Side-chain swaps in an antibody against ClpS

The target is the ATP-dependent Clp protease adapter protein ClpS from Acinetobacter baylyi.

Target sequence: MGDSQSDEPEGDIAVQTAPPELKRPPLYAVVLLNDDYTPMDFVIEILQQYFALNLDQATQVMLTVHYEGKGVAGVYPRDIAETKANQVNNYARSQGHPLLCQIEPKD

Starting antibody Fv, numbered sequentially along each chain: VH: EVQLVESGGGLVQPGRSLRLSCTASGFTFSDYWMDWVRQAPGKGLEWVAEIMPKLLIGHTEYAESVKGRFTISRDDSKSIVYLQMNSLRTEDTALYYCTRTDMGFRMNRGIEGMDVWGKGTTVTVSS VL: DIQMTQSPSSVSASVGDRVTITCRASQSVRNHLNWYQQKPGKAPKLLIYKVSNLHSGVPSRFSGSGSGTDFTLTISSLQPEDFASYFCQQRSPTGRTFGGGTKVEME

Structure prediction before any mutation:
């Protein structure tokens, strides 16, 4: 039987043993899509600022976006993934860049 | 005139080290990705290493055959790219070319091909 | 690592012939595929970048096509100066692998 996550106590997720079965939230990948105009160093900045990647990790994801057309910046529960995508898109537009950030079901 | 001039090749024994230099002129060196590509006598081309501009942290990539033994670096103030070759083996014997690539500053605007090559410098590793 | 299989390894041809050289990647490289020409004793020279774009000064008898894993270089009417070796090259996040080369020689 698969794991499930339902309501949690306030504050932090406290690990509680089964039964009842714990329900895990569906996870979403936050992806960046390639385009012709966004500067490469801006993509690195985004990855460090919004996804806490170090410079080497951010560079690798930027290269994946460049070579493969899209790259995963991070994996989160849906509400967090949506928030990060919105933050990235808003910031990119405020800086005049077309970078598009979307979410996808991890599975 | 755009040029790349390699130097530092020679005859060395297995297990020794050698440092190659490539001096660039005629273009804005700091904007370009730089590579080393080698060619063993009578053989095809083998990519060795690449270094990005300092704007992209000078990130480096290596062919698996040289990883851990070779180090690529750049000095933008002198417009030189280096290849430090340690623990040389006989299979490292080759003509070593320096090349440049215009990847562009934006995510998808570069040529991405190695558009300028030097004439190469020969490294011979034998007992 | 992405492996590049280039064929044929050699071809004998006459001036005026149509010559076709193929490269196959072990996994998709999308459009990150370049072609180079090398004459004996000389450095390689970029012919085609990103599958089908002719580099400056390359004659229109050269063309490139393909996508993903299967790529073709075509010389529509072989000229005396086209007897040379030809190499494809992929770019990916971790590799810049060349094909094994194709020697085009006079029949």
């Amino acid at each position: 039987m698969g794991d499930s996550q339902s309501d949690e106590p306030e504050g932090d997720i406290a690990v509680q043993t089964a039964p009842p079965e714990l329900k895990r939230p569906p996870l979403y990948a936050v992806v960046l899509l390639n385009d012709d105009y966004t500067p490469m160093d801006f993509v690195i900045e985004i990855l460090q600022q919004y996804f806490a990647l170090n410079l080497d990790q951010a560079t690798q994801v930027m290269l994946t976006v460049h070579y493969e057309g899209k790259g995963v910046a991070g994996v989160y529960p849906r509400d967090i993934a949506e928030t990060k995508a919105n933050q990235v898109n808003n910031y990119a537009r405020s800086q005049g860049h077309p970078l598009l950030c979307q979410i996808e079901p991890k599975d | 005139e755009v040029q790349l001039v390699e130097s530092g090749g020679g005859l060395v024994q297995p297990g020794r080290s050698l440092r190659l230099s490539c001096t660039a002129s005629g273009f804005t060196f700091s904007d370009y990705w730089m590579d080393w590509v080698r060619q063993a006598p009578g053989k095809g081309l083998e990519w060795v290493a690449e270094i990005m501009p300092k704007l992209l942290i000078g990130h480096t990539e290596y062919a698996e055959s040289v990883k851990g033994r070779f180090t690529i670096s750049r000095d933008d103030s002198k417009s030189i790219v280096y290849l430090q070759m340690n623990s040389l083996r006989t299979e490292d014997t080759a003509l070593y070319y320096c090349t440049r690539t215009d990847m562009g500053f934006r995510m998808n605007r570069g040529i991405e091909g190695m558009d300028v090559w030097g004439k190469g410098t020969t490294v011979t590793v034998s007992s | 690592d992405i492996q590049m299989t280039q064929s044929p390894s050699s071809v004998s041809a006459s001036v005026g012939d149509r010559v076709t050289i193929t490269c196959r990647a072990s996994q998709s490289v999308r459009n990150h595929l370049n072609w180079y020409q090398q004459k004996p004793g000389k450095a390689p020279k970029l012919l085609i970048y990103k599958v089908s774009n002719l580099h400056s000064g390359v004659p229109s008898r050269f063309s490139g096509s393909g996508s993903g894993t299967d790529f073709t270089l075509t010389i529509s009417s072989l000229q005396p100066e086209d007897f040379a070796s030809y190499f494809c090259q992929q770019r990916s996040p971790t590799g810049r692998t060349f094909g094994g080369g194709t020697k085009v020689e006079m029949e």

All structures and binding effects here are computed predictions, untested by experiment.

Q: True or false: heavy R106K strengthens predicted binding to ClpS.

A: False; predicted binding weakens, and the starting design remains the incumbent. In CDR-H3, lysine still rests against target Y37 and T38 but lacks arginine's hydrogen bond to the Y37 backbone. Neighboring contacts also rearrange, so the cause is unclear.

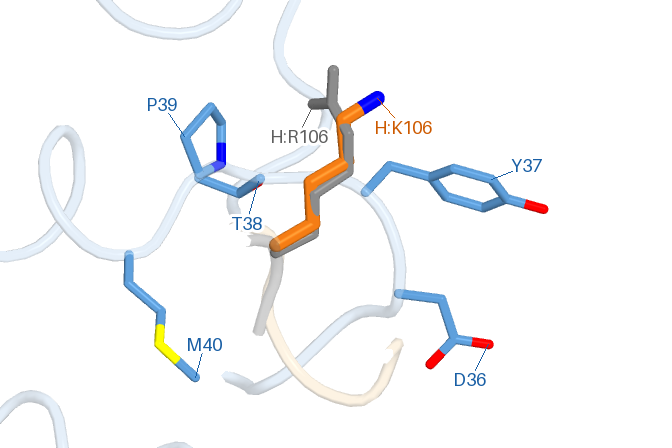
Heavy R106K is shown with the old side chain in gray, the new one in orange and target residues D36 through M40 in blue. The close-ups each come from a single predicted structure, whose polar contacts are dashed; the text goes by what most predictions agree on, which may be fewer bonds.

Q: How does heavy M107F rate as a change to the antibody?

A: Beneficial, by prediction, and this design becomes the incumbent. The CDR-H3 methionine lies among target T38, M40, V43, M62, V65 and H66. Phenylalanine keeps those contacts and the backbone hydrogen bond to T38, and also reaches target N34 and D35. Its larger, rigid ring probably fills this mostly hydrophobic pocket more completely.

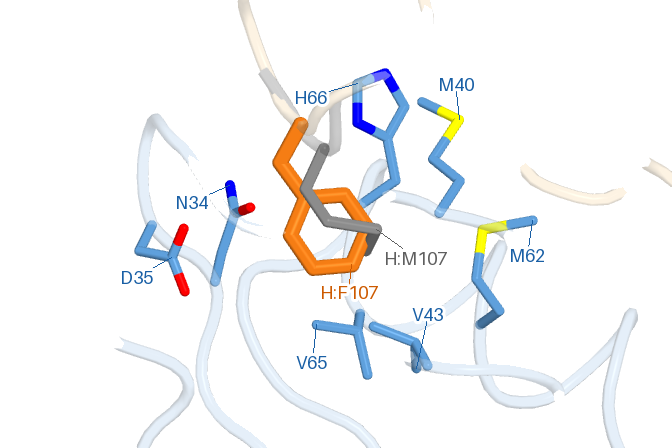
Heavy M107F is shown with target N34, D35, M40, V43, M62, V65 and H66.

Q: How does a design with heavy L56W compare with the incumbent?

A: It is predicted to match the incumbent, which stays. The CDR-H2 leucine touches target M40 and D41, whereas tryptophan meets target L55. Heavy I57 loses its own contact with that leucine, so the added bulk seems merely to trade contacts.

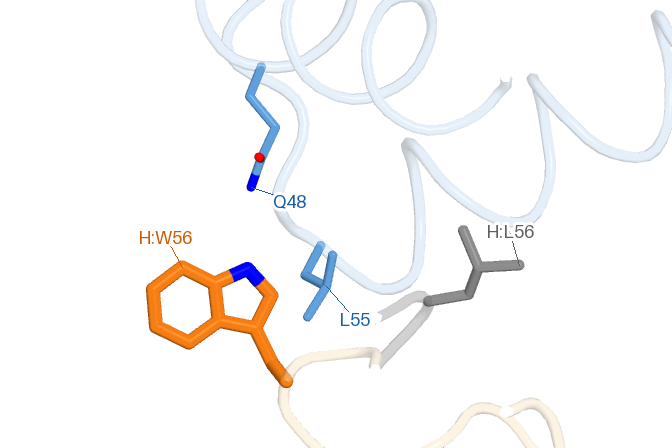
Heavy L56W is shown with target Q48 and L55, with the old binder laid onto the new pose.

Q: Does heavy E112D affect how the antibody binds?

A: It seems to: modeled binding weakens, and the swap is dropped. The CDR-H3 glutamate hydrogen-bonds to target H66, which aspartate only grazes. The charge is unchanged, so the shorter reach may be the cost in this design.

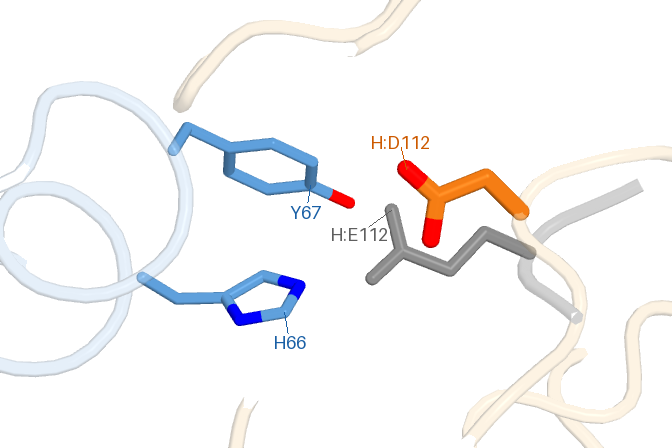
Heavy E112D is shown with target H66 and Y67.

Q: True or false: heavy E112S improves predicted binding.

A: False; predicted binding gets weaker, and glutamate stays. Serine is short and uncharged, and it also loses the hydrogen bond to target H66. The antibody shifts on the target, suggesting that glutamate helps position this incumbent.

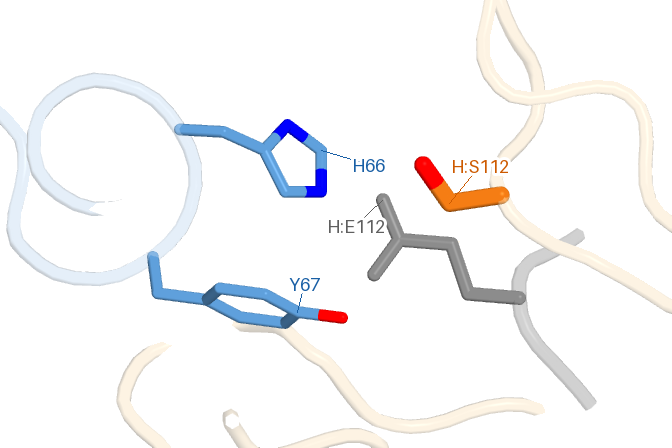
Heavy E112S is shown with target H66 and Y67.

Q: How does heavy L55M rate as a modification?

A: Most likely neutral for predicted binding, so it is not kept. Leucine and methionine both lean against target D41 from CDR-H2. Neither complements that residue's charge, which may be why exchanging them matters little.

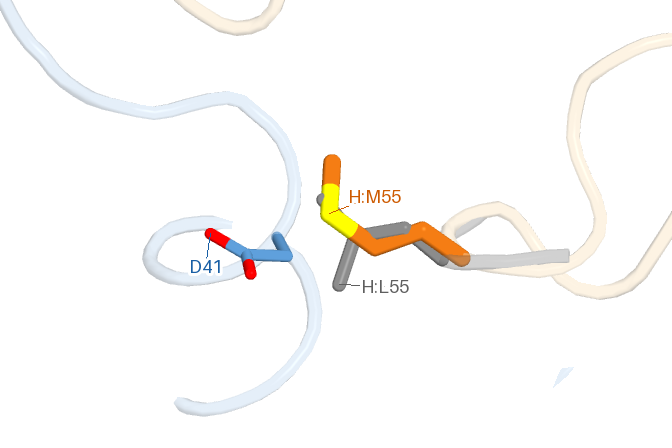
Heavy L55M is shown with target D41.

Q: How does heavy F105G fare against the incumbent?

A: It is predicted to underperform by a wide margin and is dropped. The CDR-H3 phenylalanine makes a backbone-to-backbone hydrogen bond with target M40. With glycine that bond disappears, only faint contact with target P39 and D41 is seen, and the pose moves. Glycine has the backbone atoms needed for the bond, so its flexibility may be unsettling the loop.

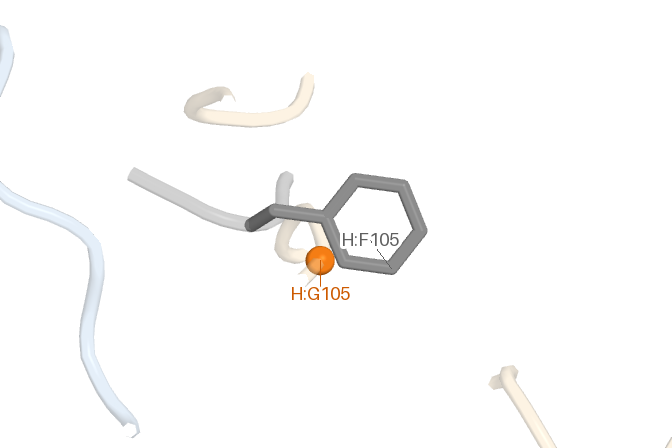
Heavy F105G is shown in close-up, with no target residues drawn.

Q: With heavy F107 now in place, does heavy R106K affect binding?

A: It doesn't appear to in the model, and arginine stays. Lysine again loses the hydrogen bond to the target Y37 backbone while keeping contact with Y37, T38 and P39. The same swap hurts the starting design, so its effect seems to depend on the surrounding loop.

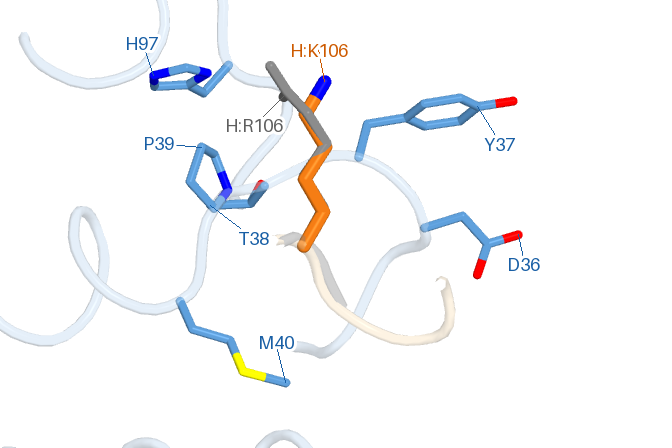
Heavy R106K is shown with target D36 through M40 and H97.

Q: True or false: heavy W33I tightens predicted binding.

A: False; predicted binding weakens, and the incumbent holds. The CDR-H1 tryptophan only brushes target M40, L63 and Y67, and isoleucine makes no lasting contact. Such light contacts explain little, but changes around heavy L56 and R106 suggest that the large ring supports nearby loops.

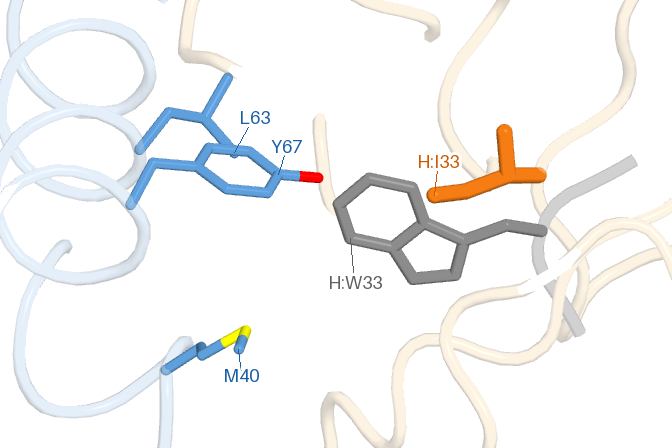
Heavy W33I is shown with target M40, L63 and Y67.

Q: How should the swap heavy H59I be rated?

A: Harmful, according to the prediction, so histidine stays. Both side chains touch target T59 from CDR-H2, but only histidine hydrogen-bonds to target Q60. A purely nonpolar side chain probably suits this polar stretch of helix less well.

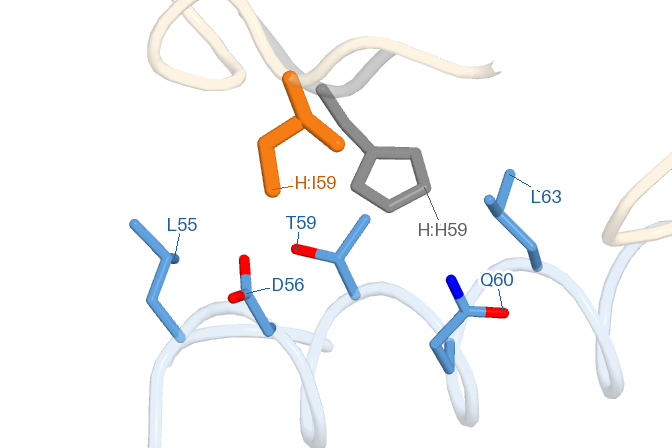
Heavy H59I is shown with target L55, D56, T59, Q60 and L63.

Q: How does a design with heavy F105R measure up to the incumbent?

A: It is predicted to outperform the incumbent and replaces it. Arginine preserves the backbone hydrogen bond with target M40, lies against target P39 and forms a salt bridge with target D41. The gain plausibly comes from placing a positive charge beside an acidic residue while keeping the backbone pairing.

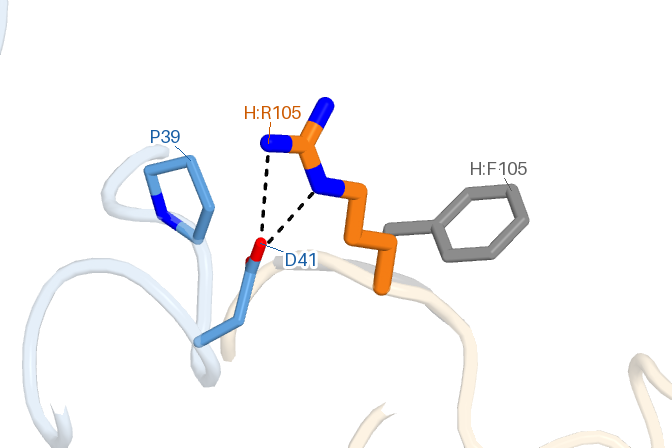
Heavy F105R is shown with target P39 and D41.

Q: Does heavy M103I make a difference to binding?

A: It doesn't appear to; predicted binding holds steady, and methionine stays. This CDR-H3 position gives up contact with target Y67 for contact with target M40. One hydrophobic contact may simply compensate for the other.

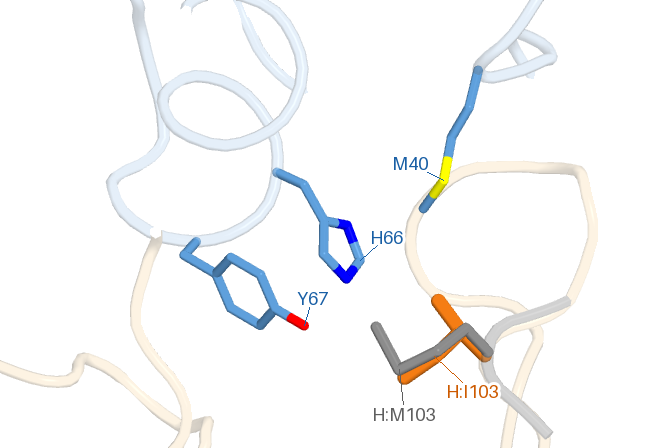
Heavy M103I is shown with target M40, H66 and Y67.

Q: True or false: light H32F strengthens modeled binding.

A: False; modeled binding gets weaker, and the swap is dropped. In CDR-L1, either ring sits against target H66 and Y67, but phenylalanine cannot reproduce histidine's hydrogen bond to the H66 backbone. Ring shape without a polar atom seems insufficient here.

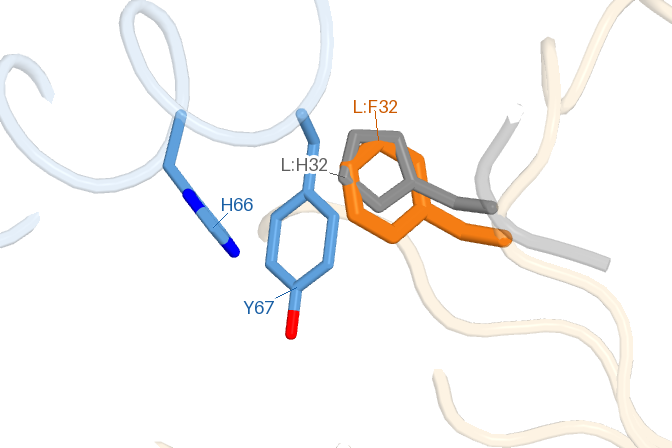
Light H32F is shown with target H66 and Y67.

Q: How does heavy R106S rate as a change to the incumbent?

A: Neutral, by prediction, and it is not carried forward. Serine touches target Y37 and hydrogen-bonds to its backbone as arginine does, but no longer reaches target T38 or P39. Neither length nor positive charge appears essential here in this design.

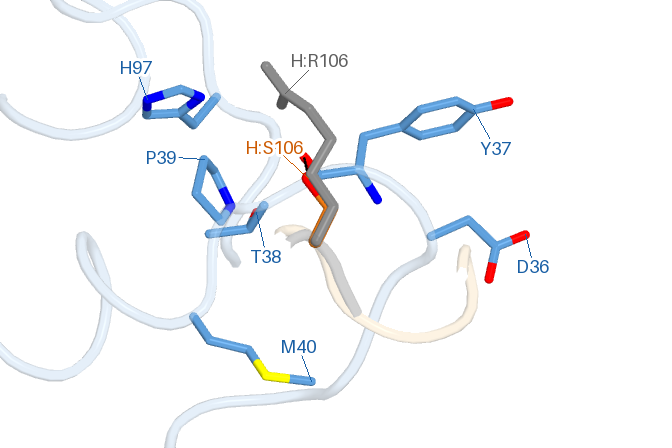
Heavy R106S is shown with target D36 through M40 and H97.

Q: Where does a design with light R30S stand against the incumbent?

A: It is expected to underperform, so arginine stays. From CDR-L1, arginine hydrogen-bonds to the backbone of target H66 and Y67 and lies alongside target E68. Serine only skims Y67, probably lacking both the reach and the charge that suit this acidic helix end.

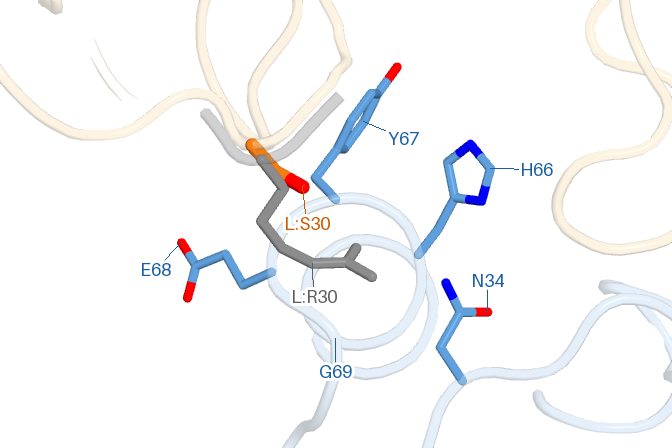
Light R30S is shown with target N34 and H66 through G69.

Q: Does heavy R109V alter binding to ClpS?

A: It seems to: computed binding weakens, and the incumbent holds. The CDR-H3 arginine rests against target Y37, whereas valine hardly reaches target D36. A short, nonpolar side chain is plausibly a poorer partner for this aromatic and acidic loop.

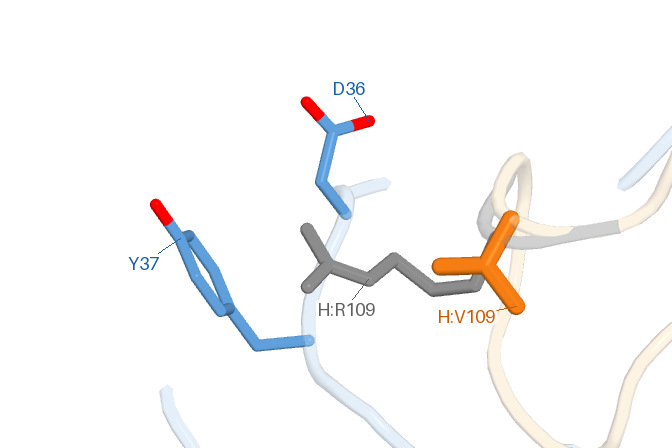
Heavy R109V is shown with target D36 and Y37.

Q: True or false: heavy E112D strengthens predicted binding when added to heavy F105R+M107F.

A: False; predicted binding is essentially unchanged, and glutamate stays. Aspartate again loses the hydrogen bond to target H66, only grazing it and Y67, yet the earlier penalty is absent. Heavy R105 may make that bond less necessary, though the contacts do not show how.

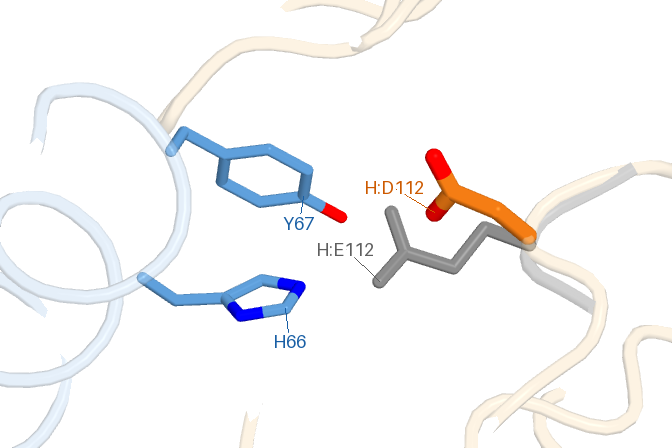
Heavy E112D is shown with target H66 and Y67.

Q: What rating does heavy I57T receive?

A: Most likely beneficial for predicted binding, and this design becomes the incumbent. The CDR-H2 isoleucine touches only target L55. Threonine keeps that contact, adds target I44 and T59, and hydrogen-bonds to T59. Its methyl and hydroxyl groups seem well matched to a patch that is partly nonpolar and partly polar.

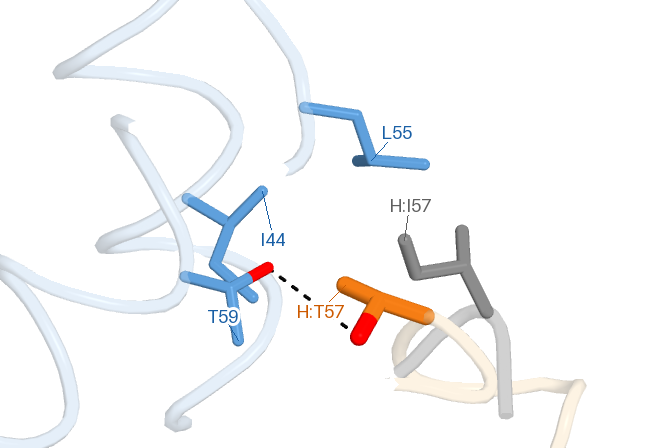
Heavy I57T is shown with target I44, L55 and T59.

Q: How does heavy R106M compare with the incumbent?

A: It is predicted to match the incumbent and is not adopted. Methionine lies along target Y37, T38 and P39 just as arginine does, without the hydrogen bond to the Y37 backbone. That bond again looks dispensable in a design carrying heavy F107.

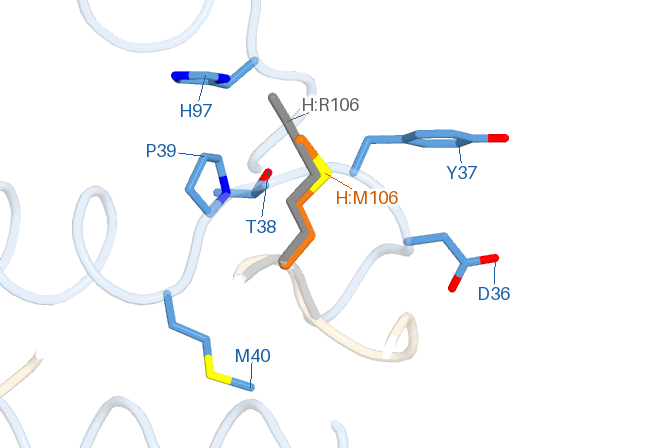
Heavy R106M is shown with target D36 through M40 and H97.

The best design overall is heavy I57T+F105R+M107F, with the light chain unchanged. It is predicted to bind far better than the starting antibody, and its interface is modeled with confidence.

Final sequence: VH: EVQLVESGGGLVQPGRSLRLSCTASGFTFSDYWMDWVRQAPGKGLEWVAEIMPKLLTGHTEYAESVKGRFTISRDDSKSIVYLQMNSLRTEDTALYYCTRTDMGRRFNRGIEGMDVWGKGTTVTVSS VL: DIQMTQSPSSVSASVGDRVTITCRASQSVRNHLNWYQQKPGKAPKLLIYKVSNLHSGVPSRFSGSGSGTDFTLTISSLQPEDFASYFCQQRSPTGRTFGGGTKVEME

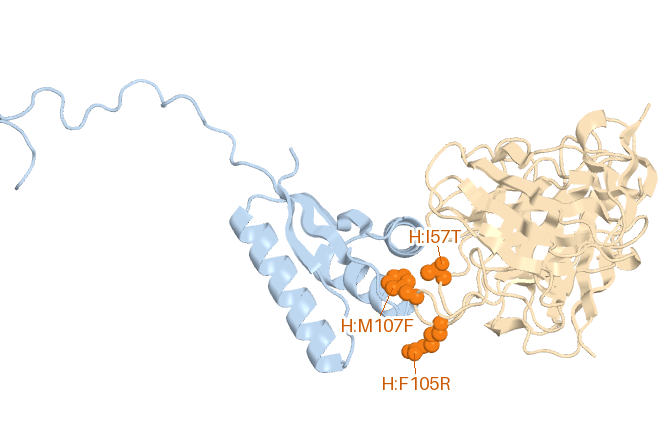
The whole final complex is shown with the target in pale blue, the antibody in pale orange and the side chains that differ from the start as orange spheres.

The predictions favor a binder anchored by CDR-H3, with phenylalanine at heavy 107 in the pocket lined by target M40, V43, M62 and V65, and with backbone hydrogen bonds to target T38 and M40. They prefer arginine at heavy 105, near target P39 and D41, although its salt bridge is not seen in the final model. At heavy 57 they prefer a small side chain that can hydrogen-bond to target T59.

Around that core, they favor keeping polar side chains: light R30 and H32 along target H66 to E68, heavy H59 near target T59 and Q60, and heavy R109 near target D36 and Y37. Glutamate is the safest choice at heavy 112, though aspartate is tolerated alongside heavy R105. Heavy 55, 56 and 103 accept the hydrophobic replacements tried without predicted gain, and heavy 106 accepts varied side chains once heavy F107 is present.

The predictions argue most strongly against glycine at heavy 105. They also disfavor trading the large ring of heavy W33 for isoleucine, replacing heavy H59 or light H32 with nonpolar residues, and putting short, uncharged side chains at light 30, heavy 109 or heavy 112.